# Reading a nanobody interface, substitution by substitution

Our target is a helix-turn-helix transcriptional regulator from Arcobacteraceae, or possibly one domain of it: MSKINQNEDIQLYIQEIDKLGFDKSMFLNSSDVAKVIGVSESTLDNWRKQAIGIDYIIVGQRRYKYLKTKVAEYLARSNVKTV

Our starting nanobody is: QVQLVESGGGLVQAGGSLRLSCAVSGRLTLTHSAGWFRQAPGKEREFVATIKWVIGRTLYADSVKGRFTISRDTAKNMVFLQMNSLKIEDTALYYCAVGRFVEGFNPTSPEDYDYWGQGTQVTVSS

Here is the predicted structure of the unmutated complex.
């Protein structure tokens, strides 16, 4: 997938995340991300423990915040073929 | 659970057209893609086309580019394959498939799709 197509896909995913009720949010919490991408919060927790998945920041000891753009970037690259 | 039912296959002369339909039961989300695969007798199942469910981004096998068009209707929960300029080589059992594609999965690989229909036969005669 070209960089141009990936950038277009990122914007389309942002629009779709906005339609799910996140149009006024810069960050999503773990519960929101789980709903958006269709996985359990336990799956997200395991991804964080394994240092994989979607980039996040930590607020306090256990509050995880995900930039909406990083969620969209993750969705956009999910069909990139790895060789 | 997702169930898939294909229709629209049949016998058609070379140069003709067919439109395949796939009714999807179940909710598809931002990580889902829907695809069409085909299998001719004695051959492996091969990729034809895929579409990202929500954003509509498509990808085609080189052998069908310019002749086949995948589309979907998210309101009716359906996937379509418009097949034009059909060739004898297109004769195969055509399958609709759905899978979730996150990092590490390949929408051109049949192994990475979770749900499959029963298939619909397309036969192209000279």
């Amino acid at each position: 997938m070209s960089k141009i197509n990936q950038n277009e896909d990122i914007q389309l995913y942002i629009q779709e995340i906005d339609k799910l009720g996140f149009d006024k949010s810069m960050f999503l919490n773990s519960s929101d991300v789980a709903k958006v991408i269709g996985v359990s919060e336990s799956t997200l927790d395991n991804w964080r423990k394994q240092a994989i998945g979607i980039d996040y920041i930590i607020v306090g000891q256990r509050r995880y915040k995900y930039l909406k753009t990083k969620v969209a970037e993750y969705l956009a690259r999910s069909n990139v073929k790895t060789v | 659970q997702v169930q898939l039912v294909e229709s629209g296959g049949g016998l058609v002369q070379a140069g003709g057209s067919l439109r395949l339909s796939c009714a999807v039961s179940g909710r598809l989300t931002l990580t889902h893609s829907a695809g069409w695969f085909r299998q001719a007798p004695g051959k492996e199942r091969e990729f034809v086309a895929t579409i990202k469910w929500v954003i509509g981004r498509t990808l085609y096998a080189d052998s069908v580019k310019g002749r086949f068009t995948i589309s979907r209707d998210t309101a009716k929960n359906m996937v379509f394959l418009q097949m034009n300029s059909l060739k004898i080589e297109d004769t195969a059992l055509y399958y609709c498939a759905v899978g979730r594609f996150v990092e590490g999965f390949n929408p051109t690989s049949p192994e990475d799709y979770d749900y499959w229909g029963q298939g619909t036969q397309v036969t192209v005669s000279s």

We number each chain sequentially, without an antibody numbering scheme. Every structure and binding effect we discuss is predicted by computation, not measured.

Consider the site. The nanobody's CDR1 rests against target Tyr13, Glu16, Val36, Ile37 and Leu75. CDR2 covers the helical stretch from target Asn5 to Glu16 and also reaches Asn79. CDR3 meets target Gly38, Tyr74, Arg77 and Ser78. A script chooses the substitutions, and each candidate is compared with the best so far, our working design.

## 1. Leu30Ile

With Leu30Ile in CDR1, predicted affinity rises sharply. Isoleucine lies against the same target residues as leucine: Tyr13, Glu16, Val36 and Leu75. Nearby, binder Thr31 gains a hydrogen bond to the target's Ile37 backbone, and binder Phe101 settles against target Tyr13 and Leu75. Branching closer to the backbone may seat the loop better on this largely hydrophobic patch. We keep Ile30.

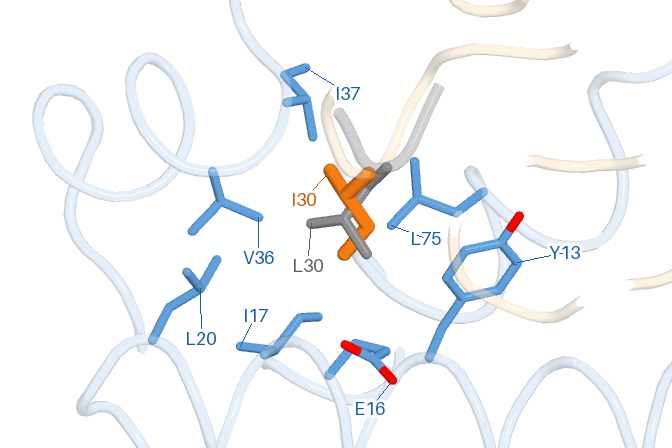
Leu30Ile, with the old side chain gray, the new one orange, and target residues including Tyr13, Val36 and Leu75 blue. Dashes in these pictures mark polar contacts in a single prediction; only those that persist from model to model count as bonds in the text.

## 2. Gly104Ser

Gly104Ser, in CDR3, is predicted to boost binding. Glycine only grazes target Lys81, serine makes no lasting contact, and binder Pro107 leaves target Asn79. The contacts do not explain the gain, but Ser104 joins the working design.

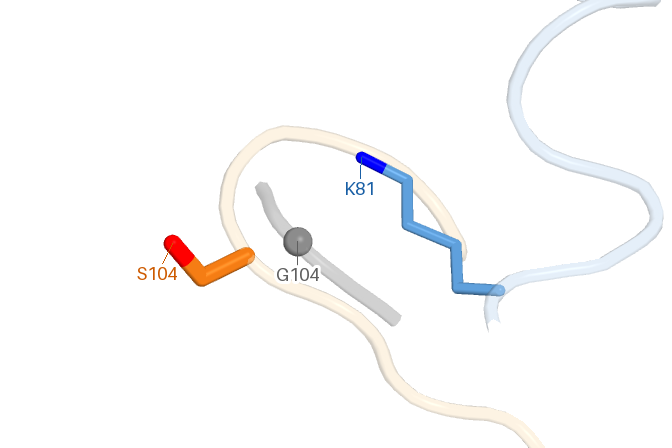
Gly104Ser beside target Lys81.

## 3. Phe105Val

Phe105Val, in CDR3, makes the modelled interface deteriorate badly. Phenylalanine has no steady partner here, and valine merely brushes target Val80. Yet binder Lys52 loses its bond to the target's Leu75 backbone, and binder Phe101 leaves target Tyr13 and Leu75. The ring may support the loop from within, so it stays.

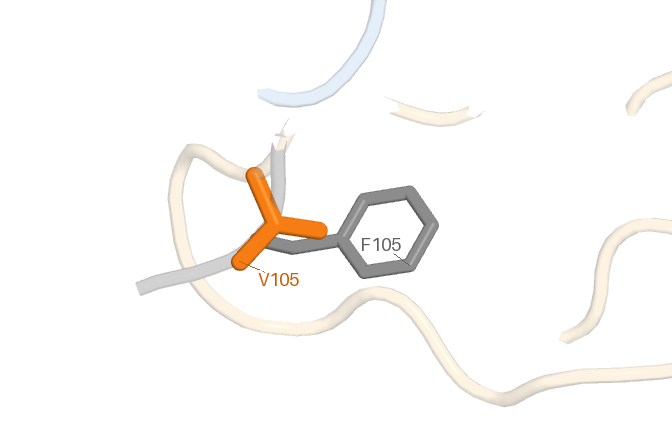
Phe105Val, with no target residue close enough to show.

## 4. Ser33Ala

Ser33Ala, in CDR1, leaves predicted affinity essentially unchanged. Neither side chain holds a contact with the target, and the hydroxyl seems dispensable. The working design stays as it is.

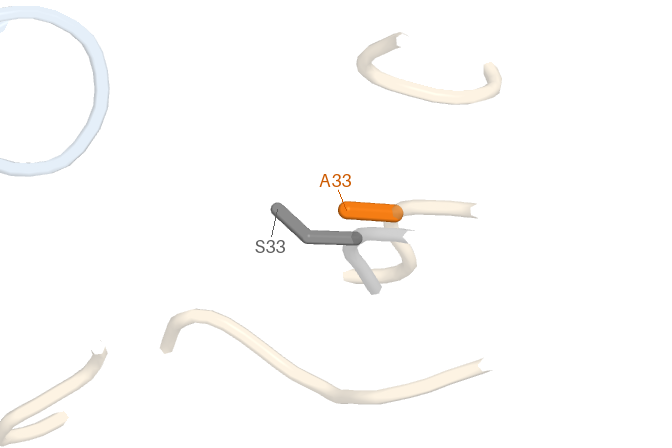
Ser33Ala, with no target residue nearby.

## 5. Arg100Lys/Pro107Leu/Thr108Val

The CDR3 candidate Arg100Lys/Pro107Leu/Thr108Val is expected to be a stronger binder. Arginine hydrogen-bonds to the target backbone at Ile37 and Gly38; lysine keeps only the Gly38 bond and rests against that residue. Positions 107 and 108 previously had no steady partners. Now both meet target Val80, and Val108 reaches target Val83 too.

Elsewhere, some contacts go and others form, with binder Lys52 trading the target's Leu75 backbone for that of Arg77. The added hydrophobic contact plausibly helps, though we cannot divide the credit. All three substitutions carry forward.

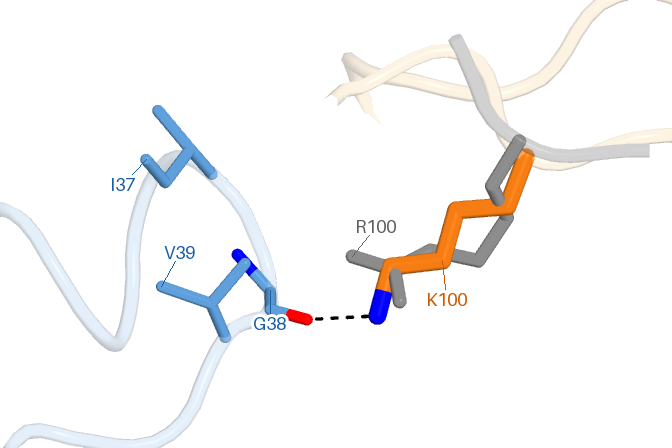
Arg100Lys, one of the three substitutions, beside target Ile37, Gly38 and Val39.

## 6. Ile30Leu/Leu107Tyr

Ile30Leu/Leu107Tyr is far inferior by the score. In the working design, Ile30 in CDR1 covers target Tyr13, Val36 and Leu75, while Leu107 in CDR3 covers target Val80. The candidate cannot be placed reliably, so we have no new contacts to read. Leucine was already less favored at 30, and tyrosine may be too bulky at 107, but their effects are entangled. We take neither.

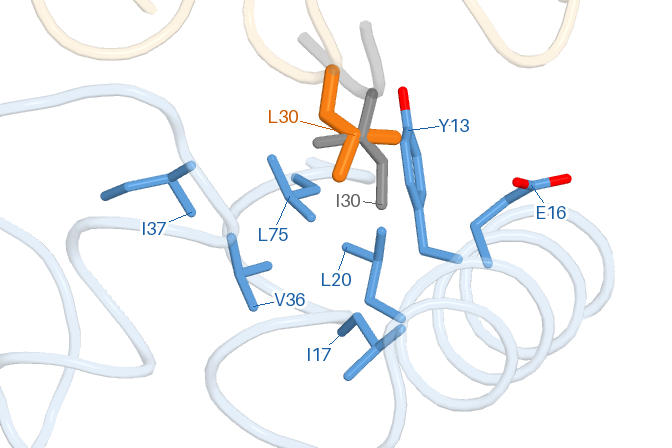
Ile30Leu, one of the pair, among target Tyr13, Val36, Ile37 and Leu75.

## 7. Ser109Lys/Asp112Ser

For Ser109Lys/Asp112Ser, in CDR3, predicted affinity falls. Neither position holds onto the target before or after. Other contacts shuffle: binder Glu103, for instance, moves from target Trp47 to Val39. The added positive charge or a changed loop shape could be responsible, but the contacts do not settle it. We discard the pair.

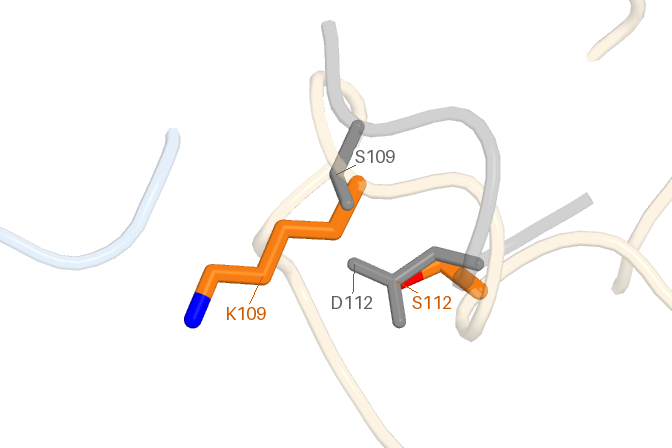
Ser109Lys/Asp112Ser, with no target residue in range.

## 8. Ser33Ala/Ser104Gly

With Ser33Ala/Ser104Gly, spanning CDR1 and CDR3, the modelled interface improves. Neither position gains a partner. However, binder Thr31 regains its bond to the target's Ile37 backbone, and binder Lys52 bonds to the target's Leu75 backbone and Asn79, while binder Lys100 and Val102 lose some packing.

Notice that Ala33 alone was neutral, and serine earlier beat glycine at 104. These indirect effects seem to depend on the surrounding sequence. Both substitutions enter the working design.

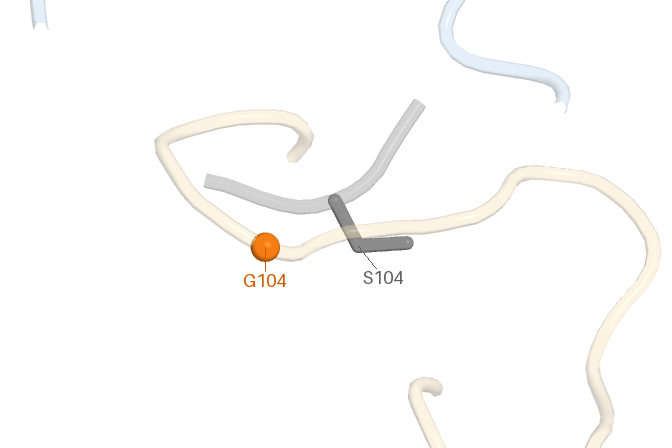
Ser104Gly, one of the pair, with no target residue close by.

## 9. Val108Thr

Val108Thr, in CDR3, is about level by the score. Threonine has nearly valine's shape and lies against target Val80 just as valine does, suggesting that this spot tolerates a hydroxyl. We stay with valine.

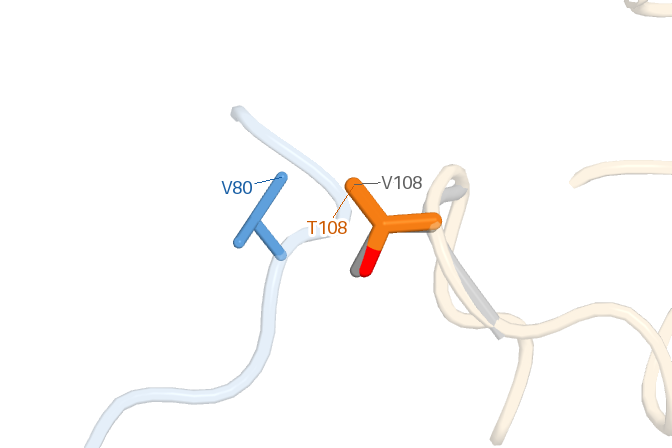
Val108Thr beside target Val80.

## 10. Lys100Arg/Leu107Pro

Lys100Arg/Leu107Pro, in CDR3, is predicted to diminish binding greatly. Arginine keeps the bond to the target's Gly38 backbone and adds one at Ile37. But Leu107 had rested on target Asn79 and Val80, with a backbone-to-backbone hydrogen bond to Asn79; proline only skims Asn79. Proline has no backbone NH to donate, making it the likelier culprit, although the substitutions are not separated. Lys100 and Leu107 remain.

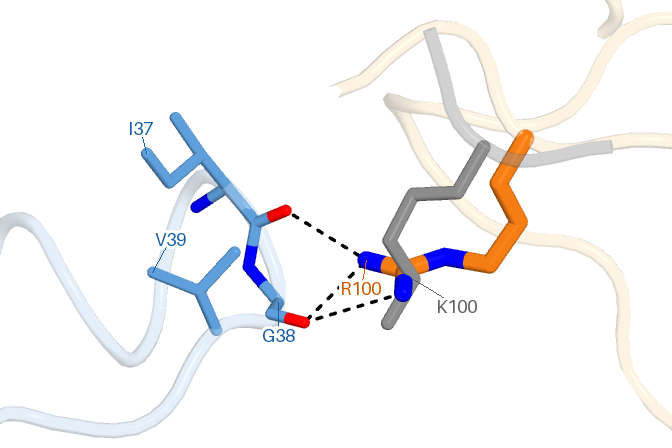
Lys100Arg, one of the pair, beside target Ile37, Gly38 and Val39.

## 11. Phe101Asn

Phe101Asn, in CDR3, is expected to give a weaker binder. The ring lies against target Leu75 and Asn79. Asparagine gives up Leu75 and hydrogen-bonds to Asn79, while binder Lys52 loses its own bond to that residue. The new polar contact apparently cannot repay those losses, and we retain phenylalanine.

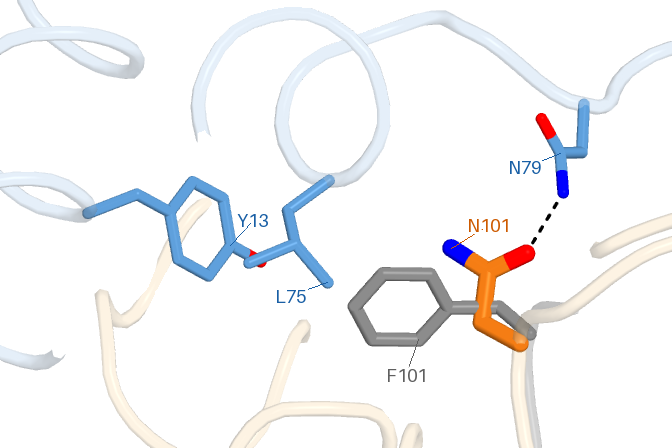
Phe101Asn near target Tyr13, Leu75 and Asn79.

## 12. Val102Pro

Predicted affinity falls steeply with Val102Pro, in CDR3. Valine sits against target Trp47, whereas proline makes only glancing contact with target Tyr74 and Asn79. Its neighbors suffer too: binder Phe101 leaves target Asn79, and binder Glu103 leaves target Ile52 and Gly53. Proline's constrained backbone probably distorts this stretch. Valine stays.

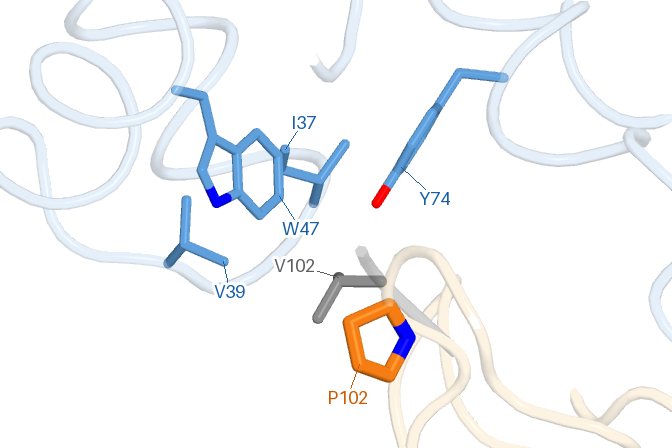
Val102Pro near target Trp47 and Tyr74.

## 13. Val102Leu

Val102Leu makes little difference to predicted binding. Leucine preserves this CDR3 position's contact with target Trp47, adds target Val39, and hydrogen-bonds through its backbone to target Arg77. There seems to be room for a larger aliphatic group, but extra contacts need not bring a gain. We keep Val102.

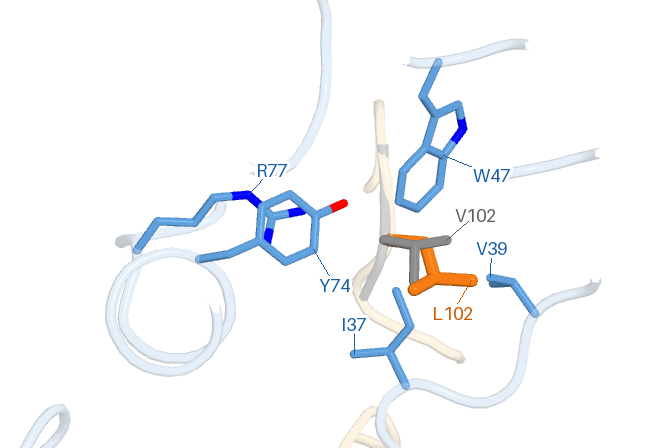
Val102Leu among target Val39, Trp47 and Arg77.

## 14. Phe105Leu/Asn106Gln

Phe105Leu/Asn106Gln, in CDR3, is expected to be a much weaker binder. Old and new residues alike only brush the target's Asn79 to Lys81 loop. The losses lie elsewhere: binder Lys52 loses its bond to target Asn79, binder Phe101 leaves that same residue, and binder Val102 leaves target Trp47. This fits a supporting role for Phe105, though glutamine may contribute. Neither substitution is kept.

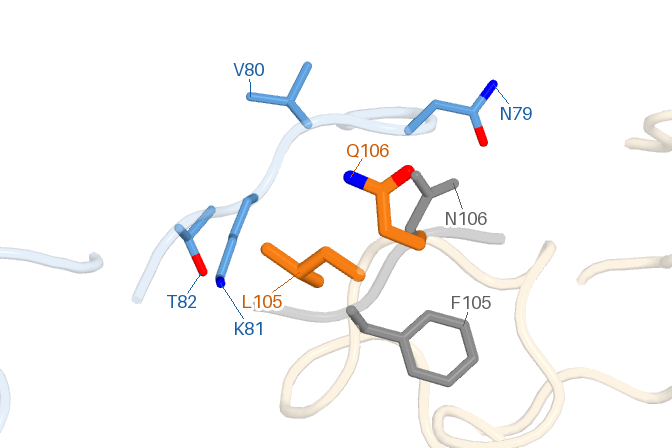
Phe105Leu/Asn106Gln beside target Asn79, Val80 and Lys81.

## 15. Lys52Tyr/Phe105Tyr/Asn106Asp

Lys52Tyr/Phe105Tyr/Asn106Asp ranks as greatly inferior by the score. Lys52, in CDR2, had hydrogen-bonded to target Asn79 and the backbone at Leu75 and Arg77, while the two CDR3 residues touched the target only lightly. No trustworthy pose emerges for the candidate. Tyrosine is unlikely to reproduce the several bonds of lysine's flexible, charged tip, but any of the three could matter. We leave them all behind.

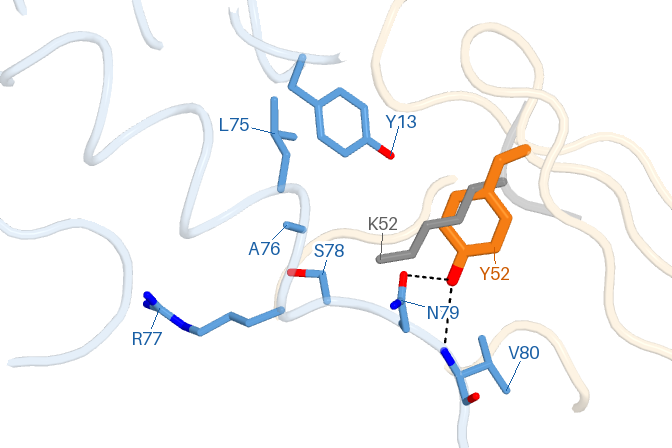
Lys52Tyr, one of the three substitutions, near target Leu75, Arg77 and Asn79.

## 16. Phe101Tyr/Val102Arg

With Phe101Tyr/Val102Arg, in CDR3, the modelled interface deteriorates markedly. Tyrosine exchanges phenylalanine's partners, target Leu75 and Asn79, for packing and hydrogen bonds at target Tyr74 and Arg77. Arginine loses valine's contact with target Trp47 and scarcely reaches target Tyr74. Binder Lys52 abandons the target's Leu75 and Arg77 backbone for Asp9 and Ala76. Added polarity may disrupt the hydrophobic fit, though we cannot blame either substitution alone. Neither is adopted.

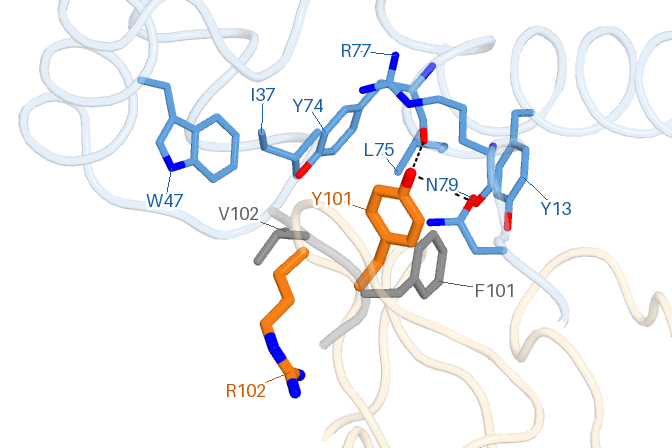
Phe101Tyr/Val102Arg among target Trp47, Tyr74, Leu75 and Arg77.

## What this target wants from a binder

The best design is candidate 8, carrying Leu30Ile/Ser33Ala/Arg100Lys/Pro107Leu/Thr108Val relative to the start. Its predicted affinity is far higher, and its interface is modelled with confidence.

Its sequence is: QVQLVESGGGLVQAGGSLRLSCAVSGRLTITHAAGWFRQAPGKEREFVATIKWVIGRTLYADSVKGRFTISRDTAKNMVFLQMNSLKIEDTALYYCAVGKFVEGFNLVSPEDYDYWGQGTQVTVSS

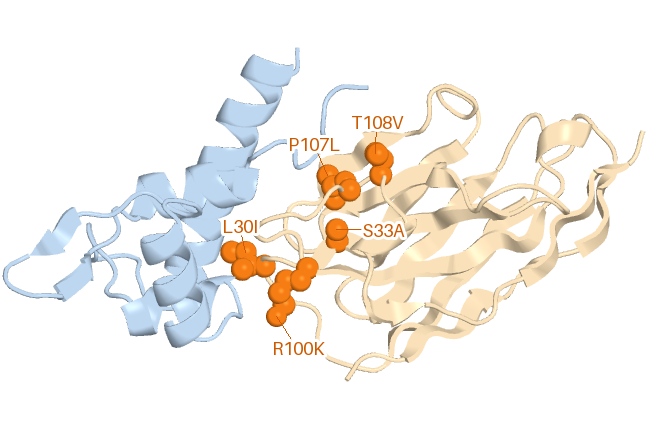
The final complex, with the target pale blue, the binder pale orange, and side chains that differ from the start as orange spheres.

The predictions favor hydrophobic side chains at several binder positions: isoleucine at 30 against target Tyr13, Val36 and Leu75; phenylalanine at 101 against target Leu75; and valine or leucine at 102 against target Trp47. At target Val80, they favor leucine at binder position 107, with valine or threonine at 108.

Among polar contacts, the favored design has binder Lys52 bonding to the target's Leu75 to Asn79 stretch and binder Lys100 to the target's Gly38 backbone, though neither position was varied alone. Other contacts go untested: binder Thr31 with target Ile37, binder Val54 and Ile55 along the target's early helix, binder Arg57 in salt bridges with target Glu8 and Asp9, and binder Glu103 among target Trp47, Ile52, Gly53 and Tyr74.

The predictions disfavor proline at binder position 102 and probably at 107, asparagine at 101, and replacing Phe105, even though that ring hardly touches the target. They favor preserving the hydrophobic fit and, it seems, the loop shape behind it, over simply adding hydrogen bonds.